# Fitting a nanobody to the PAN1 EH domain

The site on the EH domain of PAN1, an actin cytoskeleton-regulatory protein from Kluyveromyces lactis, posed a mixed chemical problem: a binder had to cover hydrophobic side chains on helices while accommodating the charged and polar groups beside them. All structures and outcomes here were computed, not measured.

Target: DQAKFEKLFRSVVTPGSNTITGDQCRNILVKSGLQPHQLAKIWTLSDTNKAGVLLFPEFALAMYLVNSVLQGDSIPYELDSRTKAEVSSF

Starting nanobody: EVQLVESGGGVVQPGGSLRLSCAASGFTLSSYWMYWYRQAAGIERELIATITTDGGTYYVDSVKGRFTISRDNSENTMYLQMNSLRAEDTGLYYCARLPPRSFEPDYWGQGTLVTVSS

Predicted starting complex, target first:
């Protein structure tokens, strides 16, 4: 799944960029069928560096959270410290 | 001076149709992603339809195939064509504007009431 997400990430980001913008990410996530407030929570959790854009590990986390919610799970209030450290270690 | 004004709501029988309008002023409607939400009594607003700046449209499953979002740029107006209406479609319908790089609207209309009853 990481390879799938990496190919998607590369196909959407501006050539030469290492980040996906909120507008670019929105184009992907709107297709999920999730409500805007769910997507907003997922974005906020995924933007672990508070940069207003996502690096690939953060994008992969967003996709994981979207898929988790589509399977019936709730969006966590906050990331556990292991997940946050792993995603933001970059 | 950004305003959104919905109209076209009313009382209709199951299986019927309505067309809602969202007249925008103070901004160019086609420069923003625009949403239709609905709110049934006692429930939070839910997004039901989206139109993007490039004209792409998206729907939640409960309305897909029955509702069509569109816009007329010359009138600065967005529409929601609602066909095959059901009792569960009853509620307040809001249009909303989505600012760049955001997942949630910044401006809302006042809502127009749709009642589907036999």
């Amino acid at each position: 799944d990481q390879a799938k997400f990496e190919k998607l990430f590369r196909s959407v980001v501006t050539p030469g960029s290492n980040t996906i913008t909120g507008d670019q990410c929105r184009n992907i996530l709107v297709k999920s069928g999730l409500q805007p407030h769910q997507l907003a929570k997922i974005w906020t959790l995924s933007d672990t560096n508070k940069a207003g854009v996502l690096l690939f590990p953060e994008f992969a986390l967003a996709m994981y959270l979207v898929n988790s919610v589509l399977q019936g799970d709730s969006i966590p209030y906050e990331l556990d410290s292991r997940t946050k450290a792993e995603v933001s270690s970059f | 001076e950004v305003q959104l004004v919905e109209s076209g709501g009313g009382v209709v029988q199951p299986g019927g149709s309505l067309r809602l309008s969202c007249a925008a002023s103070g901004f160019t409607l086609s420069s923003y992603w625009m949403y239709w939400y609905r709110q049934a009594a006692g429930i939070e607003r839910e997004l039901i339809a989206t139109i993007t700046t490039d004209g792409g449209t998206y729907y939640v499953d409960s309305v897909k195939g029955r509702f069509t979002i569109s816009r007329d740029n010359s009138e600065n107006t967005m529409y929601l064509q609602m066909n095959s209406l059901r009792a569960e479609d009853t509620g307040l319908y809001y249009c909303a504007r989505l600012p760049p790089r955001s997942f949630e609207p910044d401006y809302w209309g006042q809502g127009t009431l749709v009642t589907v009853s036999s």

Numbering ran sequentially along each chain, not by an antibody scheme. Each mutant was built on the current lead, initially the starting nanobody.

## 1. Trp33Pro and Glu104Tyr

In the binder, CDR1 Trp33 rested on target Arg26, Asn27 and Val30, and CDR3 Glu104 on target His37 and Ala40. Following both mutations, the nanobody was predicted to bind less tightly.

Pro33 reached only Arg26, while Tyr104 added target Pro36. Other binder residues picked up Asn27 and Val30, but Tyr35 and framework Leu47 lost their original contacts. Removing the indole was a plausible cost, though not isolated here.

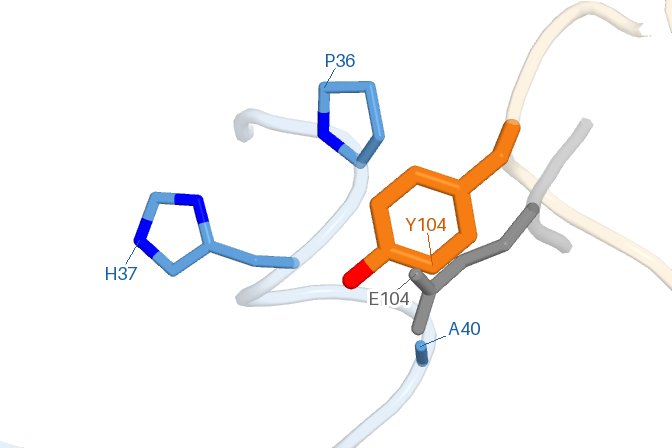
Glu104Tyr is shown with the old side chain gray, the new one orange, and target Pro36, His37 and Ala40 blue. Throughout, dashed lines are the polar contacts of just the one model drawn; the description keeps to bonds found in a majority of the models.

## 2. Arg101Gly and Ser102Gly

CDR3 Arg101 and Ser102 made backbone hydrogen bonds to target Asp23 and Arg26, respectively. With two glycines, predicted binding went up, and this mutant became the current lead.

Both bonds survived, although binder Phe103 lost target Leu29. Extra flexibility, or less positive charge near Arg26, may have helped.

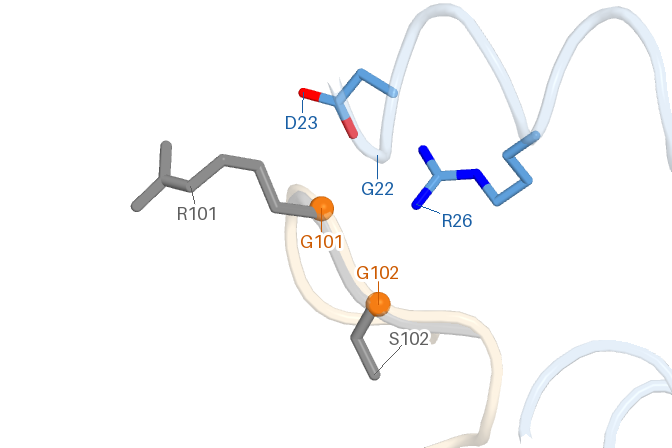
Arg101Gly and Ser102Gly are shown with target Gly22, Asp23 and Arg26.

## 3. Pro100Arg

CDR3 Pro100 only grazed target Asp23 and Arg26. Arginine here disfavored binding in the model.

It came no closer to pairing with Asp23, and binder Pro99 lost its backbone hydrogen bond to Arg26. Pro100 may have helped shape the loop.

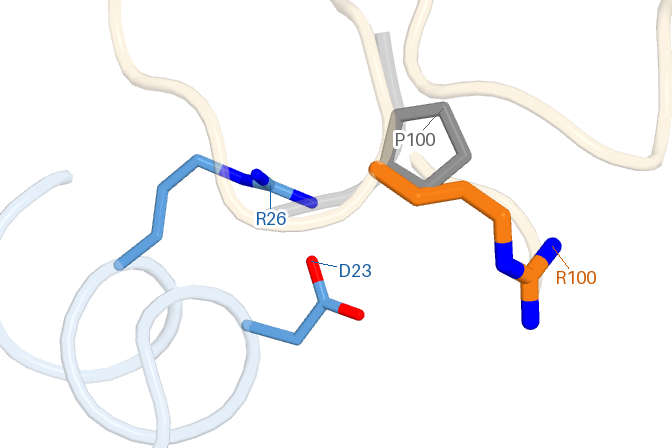
Pro100Arg appears beside target Asp23 and Arg26.

## 4. Tyr35Phe and Gly102Tyr

CDR1 Tyr35 lay against target Pro36, and the binder's Gly102 backbone bonded to target Arg26. With these mutations, computed affinity fell sharply.

No reliable bound arrangement emerged, so contacts could not distinguish the effect of the missing hydroxyl from that of the added ring.

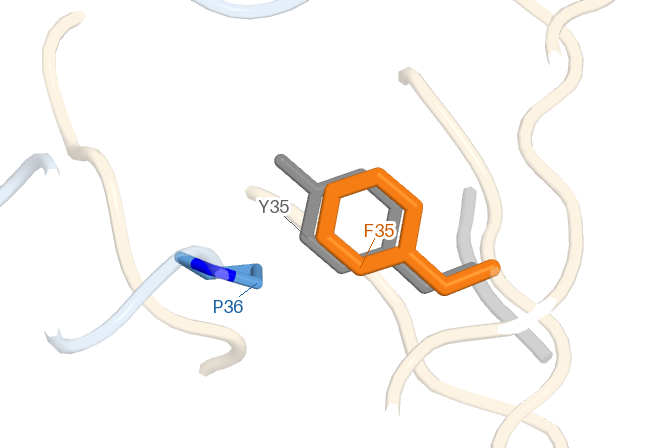
Tyr35Phe is shown with target Pro36.

## 5. Pro100Tyr and Gly102Trp

Binder Pro100 sat at the interface margin, while Gly102 held target Arg26 through its backbone. Following both mutations, the nanobody was expected to bind about as tightly as the current lead, which was retained.

Trp102 kept the bond and added contacts with target Ala40 and Trp43, while Tyr100 stayed peripheral. Position 102 could evidently accommodate bulk, but the pair brought no net gain.

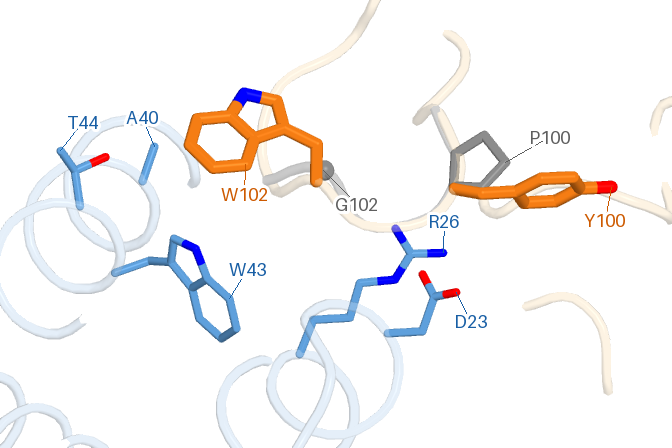
Gly102Trp and Pro100Tyr appear with target Asp23, Arg26, Ala40, Trp43 and Thr44.

## 6. Trp33Phe

Binder Trp33 spanned target Arg26, Asn27 and Val30. With phenylalanine, predicted binding went down steeply.

The complex could not be modelled with confidence. This single mutation suggested that aromatic character alone could not replace the indole.

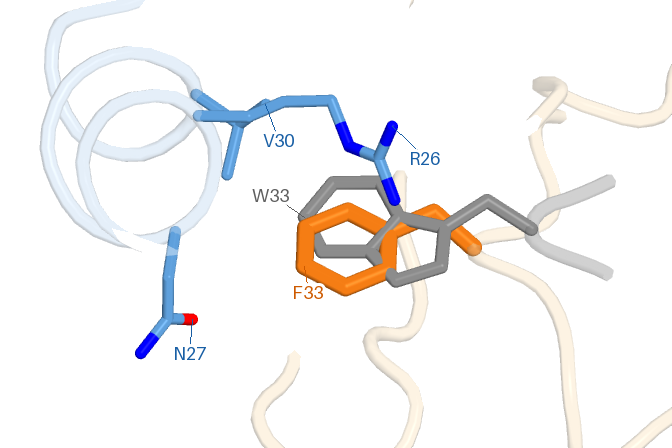
Trp33Phe is shown against target Arg26, Asn27 and Val30.

## 7. Tyr58Asn and Gly102Ser

CDR2 Tyr58 covered target Val30, and binder Gly102 bonded to target Arg26. Together, the mutations were predicted to disfavor binding.

Asn58 scarcely reached target Val30 and Lys31, while Ser102 preserved the backbone bond. Binder Phe103 regained target Leu29, but Glu104 lost target His37. Uncovering Val30 was a likely cost, although serine may have contributed.

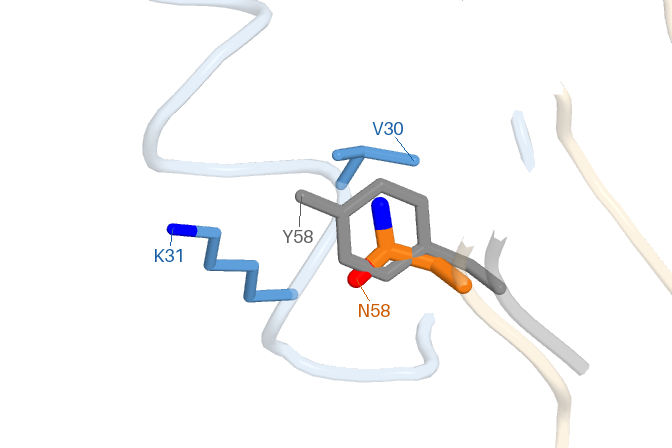
Tyr58Asn appears beside target Val30 and Lys31.

## 8. Gly101Tyr

Binder Gly101 made a backbone hydrogen bond to target Asp23. With tyrosine, modelled affinity fell greatly.

No dependable placement was found. Since arginine had fitted here earlier, the trouble may have been the rigid ring rather than size alone.

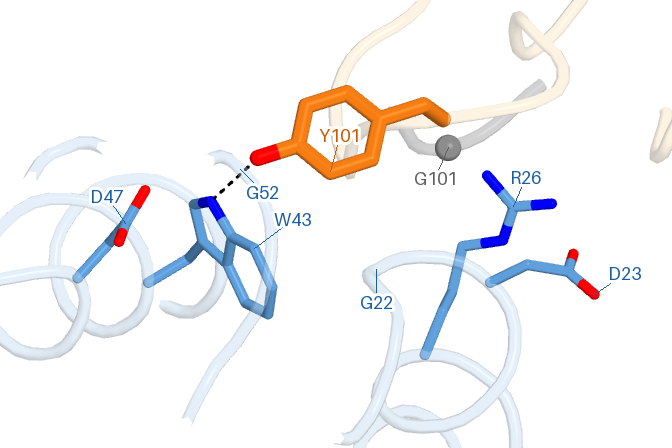
Gly101Tyr is shown among target Gly22, Asp23, Arg26, Trp43, Asp47 and Gly52.

## 9. Gly101Asn

Binder Gly101 had no side chain to supplement its bond to target Asp23. Following mutation to asparagine, the nanobody was predicted to bind more tightly and became the current lead.

Asn101 kept that bond, nestled against target Gly22, and hydrogen-bonded to the backbone of Gly22 and Asp23. A short amide suits exposed backbone groups near the start of a helix, and this probably outweighed the loss of binder Pro99's bond to target Arg26.

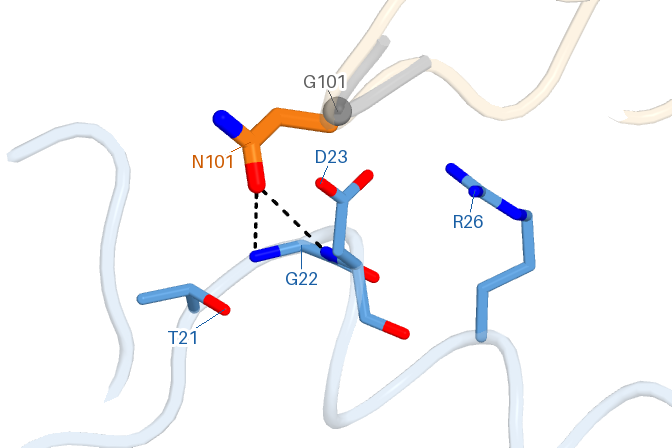
Gly101Asn appears with target Thr21, Gly22, Asp23 and Arg26.

## 10. Trp33Phe

In the lead now carrying Asn101, Trp33 still covered target Arg26, Asn27 and Val30. With phenylalanine, computed binding again went down sharply.

Phe33 touched the same residues, and the binder gained contacts elsewhere, although Phe103 lost target Gly22. The contacts did not explain so large a drop; the indole's broader surface may have mattered.

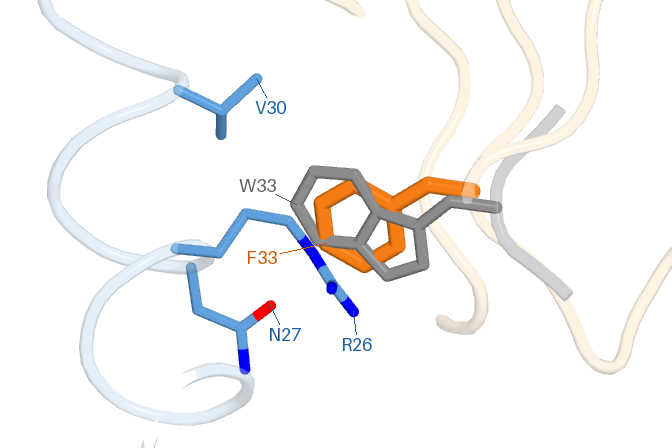
Trp33Phe is drawn with target Arg26, Asn27 and Val30.

## 11. Leu98Pro and Gly102Lys

CDR3 Leu98 leaned on target Arg26, the hydrogen-bond partner of binder Gly102. These mutations favored predicted binding, and both entered the current lead.

Pro98 hardly met Arg26, but Lys102 kept the backbone bond and Pro99 recovered its own. Binder Asn101 settled against target Asp23, and Phe103 traded target Gly22 for Leu29. Proline may have organized the loop, but neither mutation was tested alone.

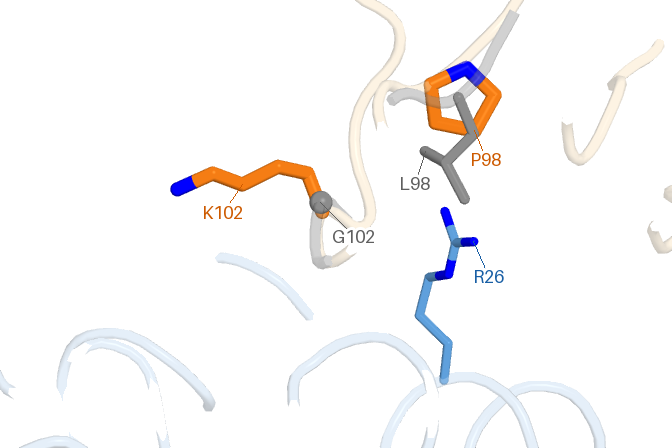
Gly102Lys and Leu98Pro are shown with target Arg26.

## 12. Pro100Lys and Phe103Ile

Binder Pro100 remained peripheral, whereas Phe103 sat among target Arg26, Leu29, Pro36, Leu39, Ala40 and Trp43. With both mutations, predicted affinity fell steeply.

No trustworthy complex resulted. The smaller, branched isoleucine probably filled this largely hydrophobic pocket poorly, though Lys100 could have shared the blame.

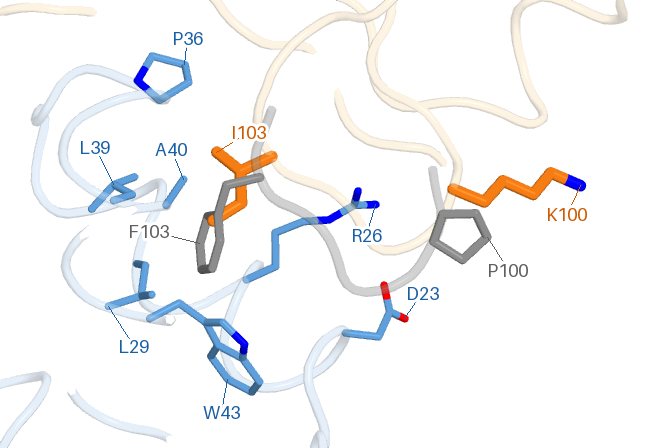
Phe103Ile and Pro100Lys appear with target Asp23, Arg26, Leu29, Pro36, Leu39, Ala40 and Trp43.

## 13. Tyr58Asn and Asn101Arg

Binder Tyr58 contacted target Val30 and Lys31, while Asn101 bonded to the target backbone at Gly22 and Asp23. Following these mutations, the nanobody was expected to bind far less tightly.

Asn58 made only glancing contact. Arg101 retained packing and its own backbone bond, but lacked the amide's hydrogen bonds. Losses at the two patches probably added up.

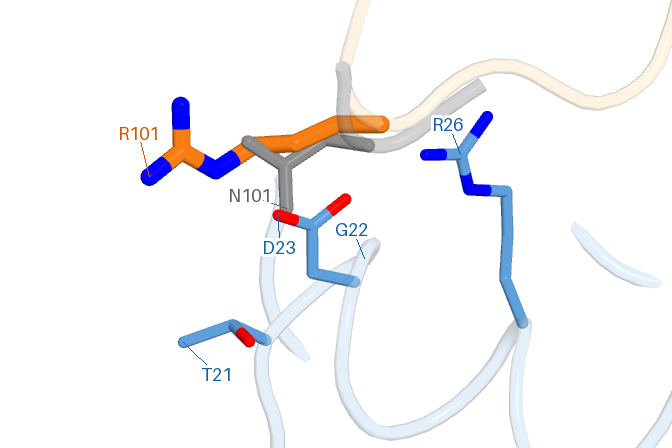
Asn101Arg is shown with target Thr21, Gly22, Asp23 and Arg26.

## 14. Asn101Gly and Lys102Ser

Binder Asn101 engaged target Gly22 and Asp23, and the Lys102 backbone held target Arg26. With these mutations, modelled binding went down.

Both positions kept their backbone bonds, but the asparagine's additional bonds and packing disappeared. That loss likely mattered, in agreement with mutant 9, although serine's share remained unknown.

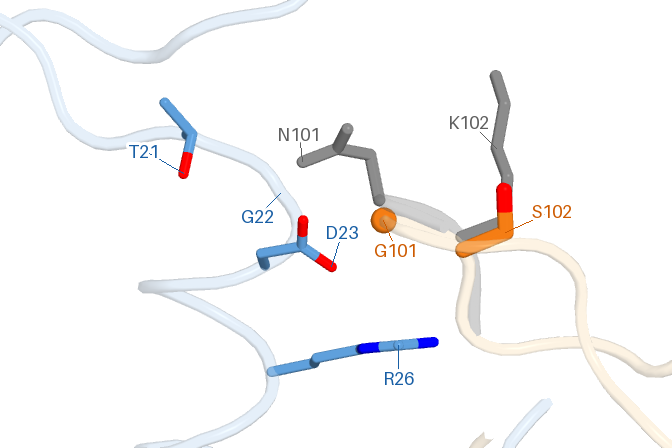
Asn101Gly and Lys102Ser appear with target Thr21, Gly22, Asp23 and Arg26.

## The final design and the target's preferences

Mutant 11 was the best overall, with much stronger predicted binding than the start. Its net mutations were Leu98Pro, Arg101Asn and Ser102Lys, all in CDR3.

Final nanobody: EVQLVESGGGVVQPGGSLRLSCAASGFTLSSYWMYWYRQAAGIERELIATITTDGGTYYVDSVKGRFTISRDNSENTMYLQMNSLRAEDTGLYYCARPPPNKFEPDYWGQGTLVTVSS

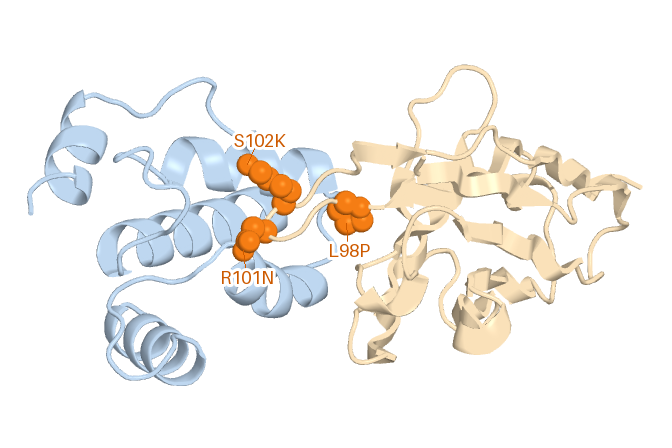
The final complex is shown with the target pale blue, the binder pale orange and side chains differing from the start as orange spheres.

The predictions favored a binder with tryptophan at 33, across target Arg26, Asn27 and Val30, and a short amide at 101, against the target's Gly22 and Asp23 backbone. Single mutations supported both choices. Paired mutations suggested keeping Phe103 in the hydrophobic pocket and Tyr58 over target Val30. Binder Tyr35, Leu47 and Glu104 completed the interface around target Pro36, though their side-chain requirements were not isolated.

The favored loop had prolines at 98 to 100 and offered target Arg26 the backbone of positions 99 and 102, the latter bonding with varied side chains. The predictions argued against phenylalanine at 33, tyrosine at 101 and arginine at 100 and, less directly, against smaller nonaromatic residues at 58 or 103.